The binder covered a mixed surface of apolar, aromatic and basic side chains, formed by helices near the target's N-terminus and by its C-terminal stretch. The target was a DUF7344 domain-containing protein from an unclassified Haladaptatus.

Target sequence: MSSTNVDNRRLSVETIHELLADRQRRLVLVHLHETDKSTFPLSDLVEVLQVGEDEESKRRARINLLHKHLPKLADYDIVEYDRQDEAVRYRGDTQLETLFEISTFYE

Starting minibinder, 78 residues: SKYLILIVFFFDEKGNLVLIHLYFLDDGSIPFPPDDSGKYKEFYEKMLKKLGIKKFKVEVDDETRIITITIKDKKKLQ

Computed backbone of the complex, before any changes:
């Protein structure tokens, strides 16, 4: 049970990399971090994934969110999913919030 | 092309910066790594210069679209 993290909210380098290695999960985390809200309708997160506008693409994105991305994030207490409201609660991780910077460049 | 990048800083237990990851947020339709014309290299080199970092190693992972910068200096971002 001992870990290198003395704060139970501190995530290891390996964990942060694992969470961010999936493009869709990366987009979700950035949106949660950049939006000044604690609760997000699931439909908002489907739109964040930038999938096609057709119903099949949106259906697959919803499935990926519900069965892959949100469970993975919940395993690390980053989010909670409310089935009744179909909404995601962002718990936040102080380490993620202080380490993230969004930037752009043009080429 | 416009590149939107998530930058994540990793510190050791003494507070020294040890890694920087650049996570690209594109939909996979634009080139990766960005064109080797030097502009993306100018981007992170300018960042590293502002941070006072002179010794580093850069690795590119095409599959995940992640650039990893390993810091070789002992540097604290207090």

Every structure and effect on binding described here was computed, so each is a plausible estimate rather than a measurement. All swaps were made in the binder, and each variant was built on and compared with the best design so far.

## Variant 1: Phe9 and Arg65

In p.Phe9Asn + p.Arg65Tyr, the first strand lost a ring that lay against target Leu99, and the fourth strand an arginine that grazed target Arg26. Predicted affinity went down sharply, and no reliable binding mode emerged. A polar amide probably suited the leucine poorly, although either swap could have been responsible.

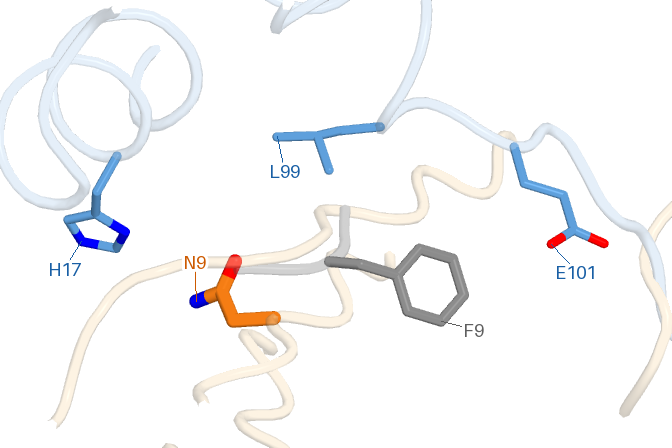
The p.Phe9Asn swap on the earlier pose, with the old side chain gray, the new orange, and target His17, Leu99 and Glu101 blue. Here and below, any dashes link polar atoms that lie close in one sampled model; the discussion ignores those that don't recur across predictions.

## Variant 2: Ile5 and Val8

Both swaps in p.Ile5Leu + p.Val8Arg lay in the first strand. Ile5 had paired its backbone with target Ser103 and touched target Phe105, while Val8 met target Phe100. Here the pair greatly lowered modelled binding, leaving the binder's placement uncertain. Burying a charge against an apolar surface was one plausible cost.

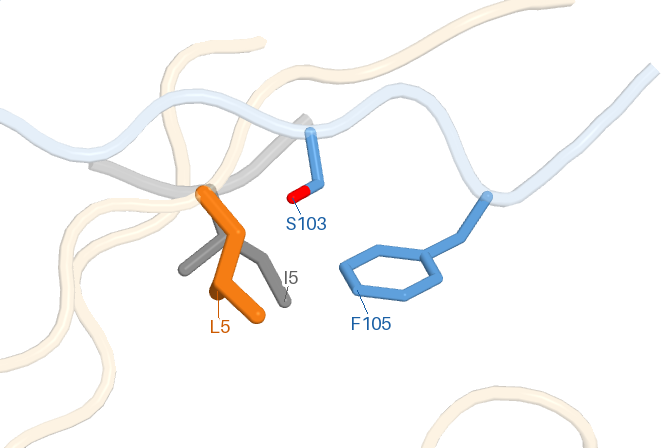
The p.Ile5Leu swap beside target Ser103 and Phe105.

## Variant 3: Asp12

The p.Asp12Gly swap altered a loop residue that had no consistent contact with the target. In short, binding was likely much worse. No dependable complex was found, and the contacts did not explain why; glycine may have loosened the binder's loop.

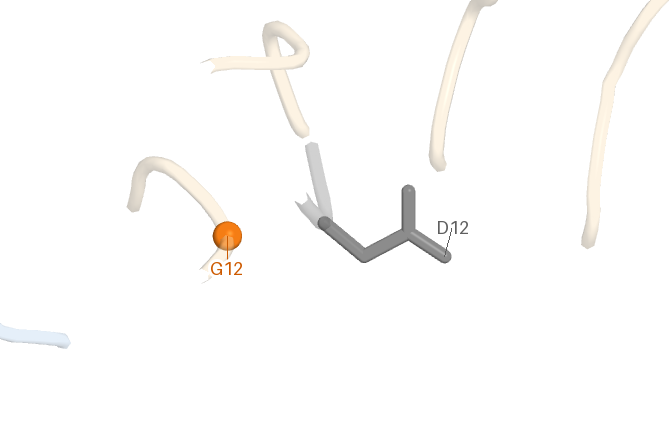
The p.Asp12Gly swap, with no target residue near enough to draw.

## Variant 4: Lys2 and Ile66

Before p.Lys2Phe + p.Ile66Asn, Lys2 in the N-terminal loop rested on target Thr104 and Tyr106, and Ile66 in the fourth strand on target His17. The variant was predicted to leave the binder far less able to bind, with no settled orientation. Losing either set of contacts could have contributed.

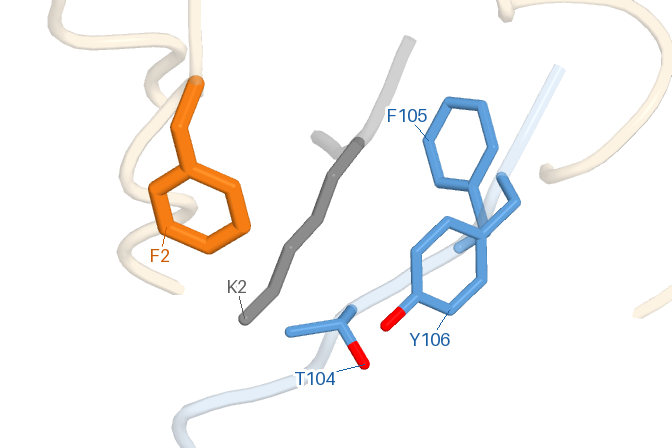
The p.Lys2Phe swap on the earlier pose, near target Thr104, Phe105 and Tyr106.

## Variant 5: Lys2

With p.Lys2Met, only the lysine beside target Thr104 and Tyr106 changed. Introduced into this binder, the swap was a predicted setback, and its contacts could not be assigned. Methionine is similarly long but neutral, so the charge may have mattered near the target's acidic C-terminus.

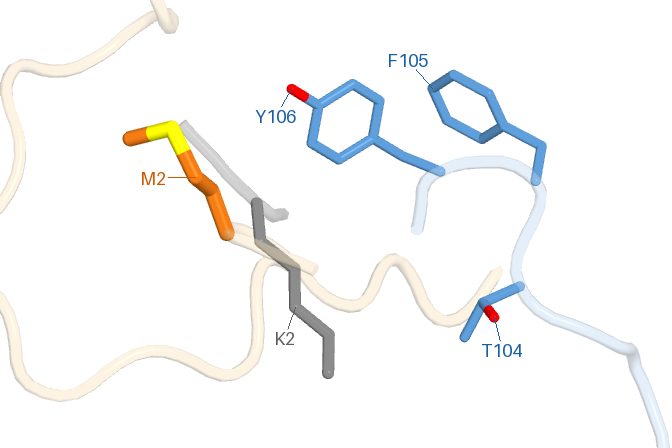
The p.Lys2Met swap beside target Thr104, Phe105 and Tyr106.

## Variant 6: Leu6 and Leu25

The pair p.Leu6Pro + p.Leu25Asn replaced a first-strand leucine nestled among target Leu20, Val30, Phe100 and Ile102, and a loop leucine against target Arg26 and Val30. Predicted affinity fell steeply, without a credible docked structure. Proline, lacking a backbone NH, may have disrupted the strand, while asparagine offered less apolar surface.

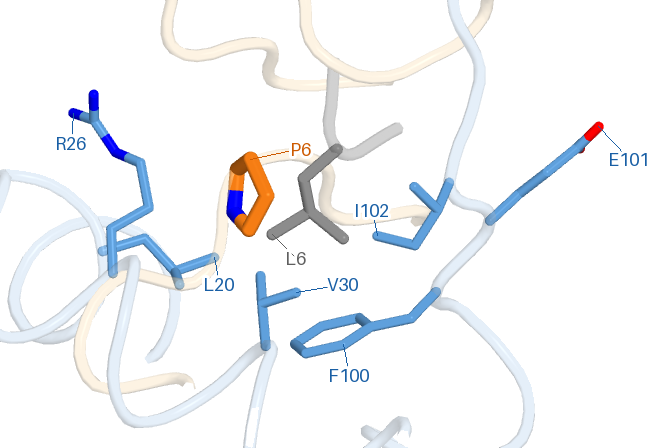
The p.Leu6Pro swap on the earlier pose, among target Leu20, Arg26, Val30, Phe100, Glu101 and Ile102.

## Variant 7: Phe9 and Phe10

In p.Phe9Lys + p.Phe10Leu, neighbouring first-strand rings were replaced: Phe9 had covered target Leu99, and Phe10 target Val13 and Ile16. Here the swaps lowered computed binding severely, and the interface became indeterminate. Both variants lacking Phe9 had fared badly, hinting that its ring mattered, though neither isolated it.

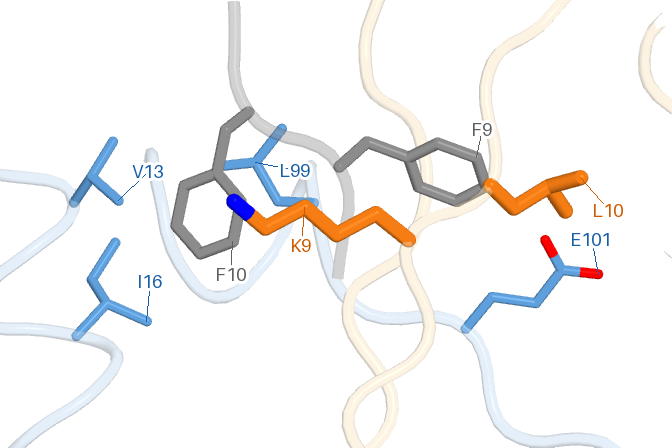
The p.Phe9Lys + p.Phe10Leu swaps on the earlier pose, with target Val13, Ile16, Leu99 and Glu101.

## Variant 8: Lys39

The p.Lys39Ala swap shortened a first-helix side chain that leaned on target Glu107. The verdict was likely better binding, and this became the best design so far. Ala39 only brushed target Phe105, Tyr106 and Glu107. The lysine had shown no salt bridge, so a small, helix-favoring residue perhaps made room at little cost.

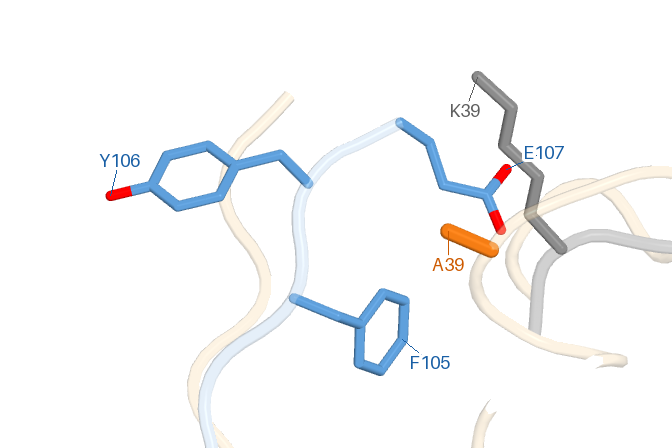
The p.Lys39Ala swap beside target Phe105, Tyr106 and Glu107.

## Variant 9: His21 and Tyr23

With Ala39 carried forward, p.His21Thr + p.Tyr23Phe changed two second-strand residues hydrogen-bonded to target His17; Tyr23 also touched target Leu20 and Arg26. The variant was expected to leave the binder less able to bind. Neither new residue held a steady contact. The binder shifted, gaining contacts with target Val13 and Ile16 but losing hydrogen bonds from its backbone to target Arg26 and Glu107, possibly because the histidine no longer anchored it.

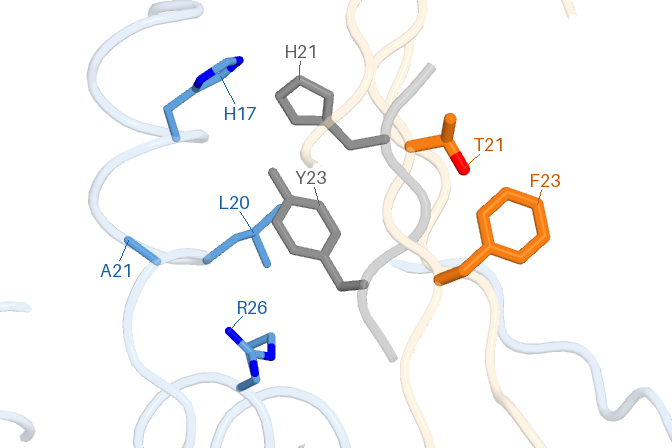
The p.His21Thr + p.Tyr23Phe swaps near target His17, Leu20, Ala21 and Arg26.

## Variant 10: Lys2 and Ile5

The pair p.Lys2Met + p.Ile5Phe replaced the lysine on target Thr104 and Tyr106 and the isoleucine along target Ser103 and Phe105. In this binder it was a major predicted setback, yielding no trustworthy complex. Met2 had already been unfavorable alone, and a bulky ring may also have disturbed strand pairing.

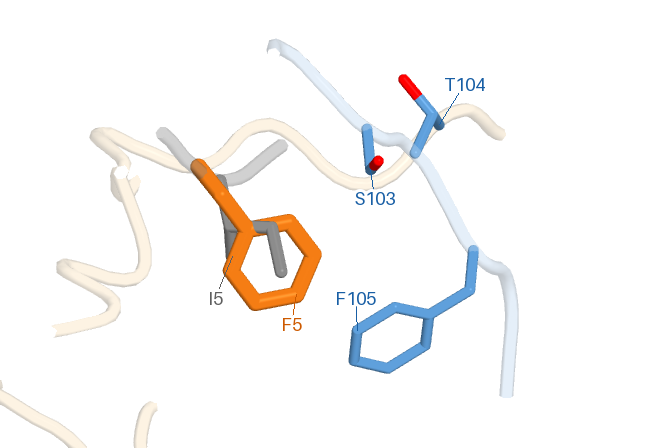
The p.Ile5Phe swap on the earlier pose, beside target Ser103, Thr104 and Phe105.

## Variant 11: Val8

The p.Val8Leu swap added one carbon to a strand residue that now touched target Leu99. Predicted affinity dropped sharply, and the binder found no definite position. Together with the Arg8 variant, this suggested a need for a compact side chain, perhaps also for valine's strand-favoring β-branch.

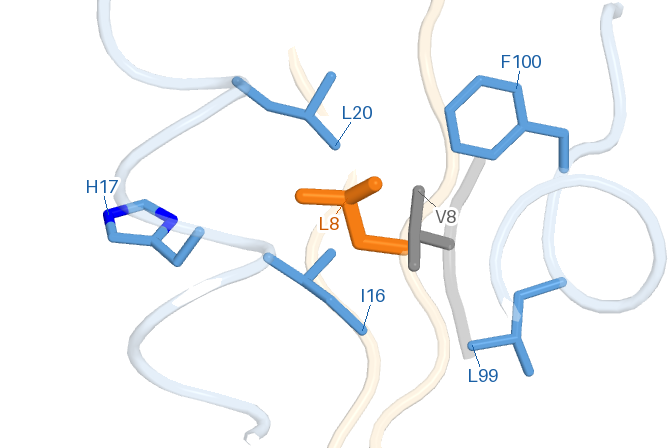
The p.Val8Leu swap on the earlier pose, among target Ile16, His17, Leu20, Leu99 and Phe100.

## Variant 12: Gly28 and Ala39

Before p.Gly28Tyr + p.Ala39Val, the loop glycine grazed target Arg23 and the helical alanine skimmed target Phe105 to Glu107. Here the swaps lowered modelled binding. Tyr28 lay against target Arg23, and Val39 against target Phe105 and Glu107. Binder Phe9 gained a backbone hydrogen bond to target Leu99, but binder His21 lost its bond to target His17. Added bulk may have unsettled more useful contacts than it created.

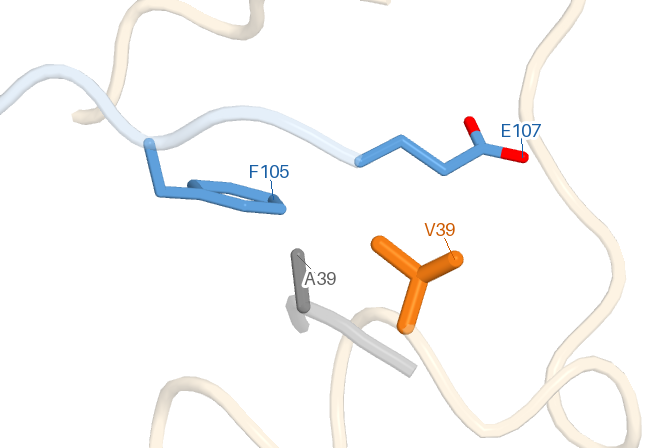
The p.Ala39Val swap near target Phe105 and Glu107, with the old binder laid onto the new pose.

## Variant 13: Lys2 and Ile66

In p.Lys2Leu + p.Ile66Ala, the lysine on target Thr104 and Tyr106 changed along with the isoleucine, which now rested on target Ala21. In brief, binding was likely far worse, with no clear docking geometry. Losing the lysine's charge again offered an explanation, as did shrinking the isoleucine.

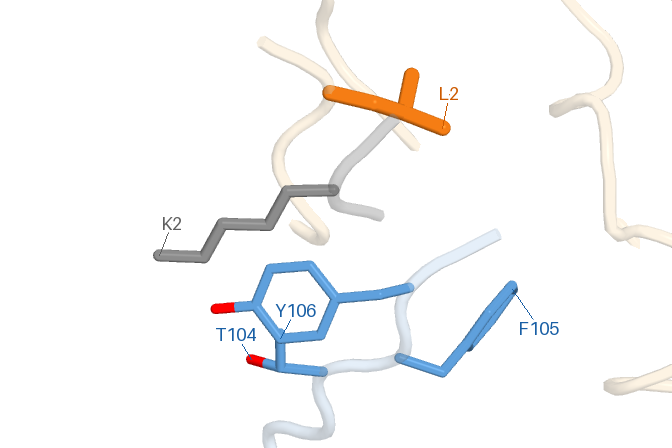
The p.Lys2Leu swap on the earlier pose, beside target Thr104, Phe105 and Tyr106.

## Variant 14: Leu6 and Thr64

The pair p.Leu6Met + p.Thr64Leu altered the leucine amid target Leu20, Val30, Phe100 and Ile102, and a loop threonine whose backbone hydrogen-bonded to target Arg26. The binder was predicted to be much less able to bind, and its contacts remained unresolved. Flexible methionine may have fitted less snugly, or the loop may have needed a polar residue.

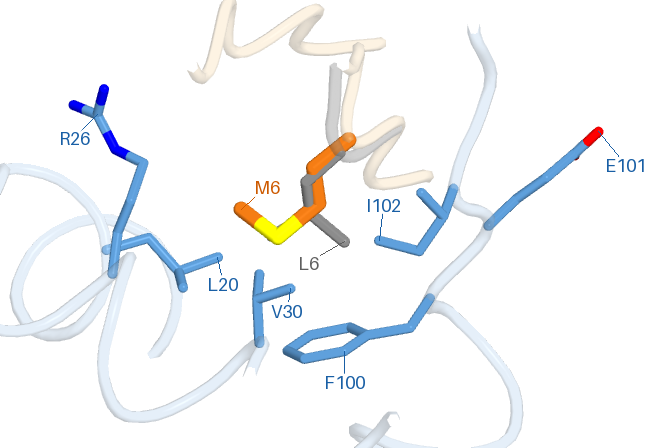
The p.Leu6Met swap on the earlier pose, among target Leu20, Arg26, Val30, Phe100, Glu101 and Ile102.

## Variant 15: Val8 and Leu25

Before p.Val8Phe + p.Leu25Asp, the valine met target Leu99, and the leucine target Arg26, Leu27 and Val30. Introduced together, the swaps were a severe setback for computed binding and gave no convincing complex. Crowding at position 8 was again plausible, as was the cost of placing a carboxylate against apolar side chains.

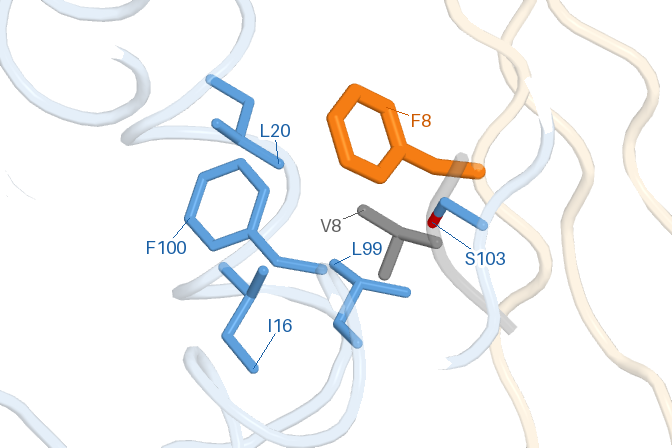
The p.Val8Phe swap among target Ile16, Leu20, Leu99, Phe100 and Ser103.

## Variant 16: Tyr23

The p.Tyr23Phe swap removed the hydroxyl from a residue that hydrogen-bonded to target His17 and lay against target Leu20 and Arg26. Predicted affinity went far down, with no reliable placement. The hydrogen bond probably helped hold this binding arrangement together.

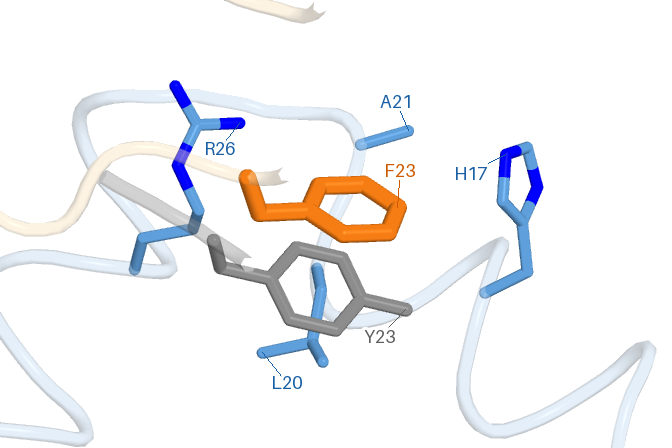
The p.Tyr23Phe swap near target His17, Leu20, Ala21 and Arg26.

## Variant 17: Tyr23 and Thr64

In p.Tyr23Phe + p.Thr64Asn, the tyrosine bonded to target His17 changed together with the threonine whose backbone bonded to target Arg26. Here the pair greatly raised predicted binding, and both swaps were kept.

Phe23 lay against target Leu20 and Arg26. Asn64 retained the backbone bond, touched target Ala21 and added a hydrogen bond to the backbone of target Arg23. The binder shifted: its Ser1 traded target Glu107 for Glu34, its Tyr3 gained target Glu34 and Tyr106, and its Lys2 left target Thr104 and Tyr106. Since Phe23 alone had fared badly, Asn64 made the difference in that background, perhaps by supplying an alternative polar anchor. It was never tried with Tyr23.

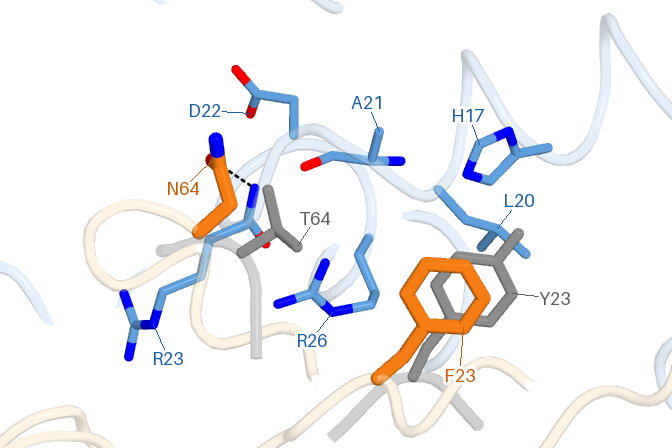
The p.Tyr23Phe + p.Thr64Asn swaps with target His17, Leu20, Ala21, Asp22, Arg23 and Arg26.

## The resulting design

The best design overall carried p.Tyr23Phe + p.Lys39Ala + p.Thr64Asn and was predicted to bind far better than the start, through a confidently modelled interface.

Final sequence: SKYLILIVFFFDEKGNLVLIHLFFLDDGSIPFPPDDSGAYKEFYEKMLKKLGIKKFKVEVDDENRIITITIKDKKKLQ

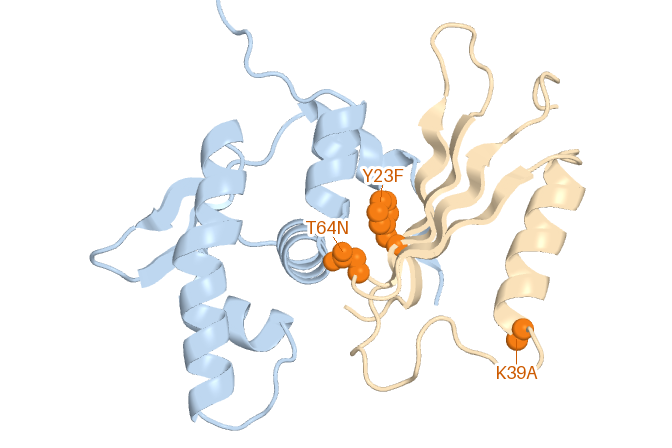
The whole final complex, with the target pale blue, the binder pale orange and the side chains that differ from the start as orange spheres.

The predictions favored a binder strand paired with the target's C-terminal strand, finally through backbone bonds from binder Leu4 and Ile5 to target Tyr106, and from binder Ile7 to target Thr104. Apolar binder residues covered the adjoining surface: Leu6 on target Leu20, Phe100 and Phe105, compact Val8 on target Leu99, Phe10 on target Val13, Leu25 on target Leu27 and Val30, and Ile66 on target Ala21. Polar anchors came from binder His21 to target His17, and from the binder's backbone to target Arg23 and Arg26. Small alanine was preferred at binder position 39, and Phe23 was favored only alongside Asn64.

The predictions argued against enlarging binder Val8, putting glycine at position 12, removing the Tyr23 hydroxyl alone or, in the earlier pose, replacing Lys2 with an apolar residue. Less certainly, because the evidence came from paired swaps, they also disfavored proline in the first strand and polar side chains at binder positions 9, 25 and 66.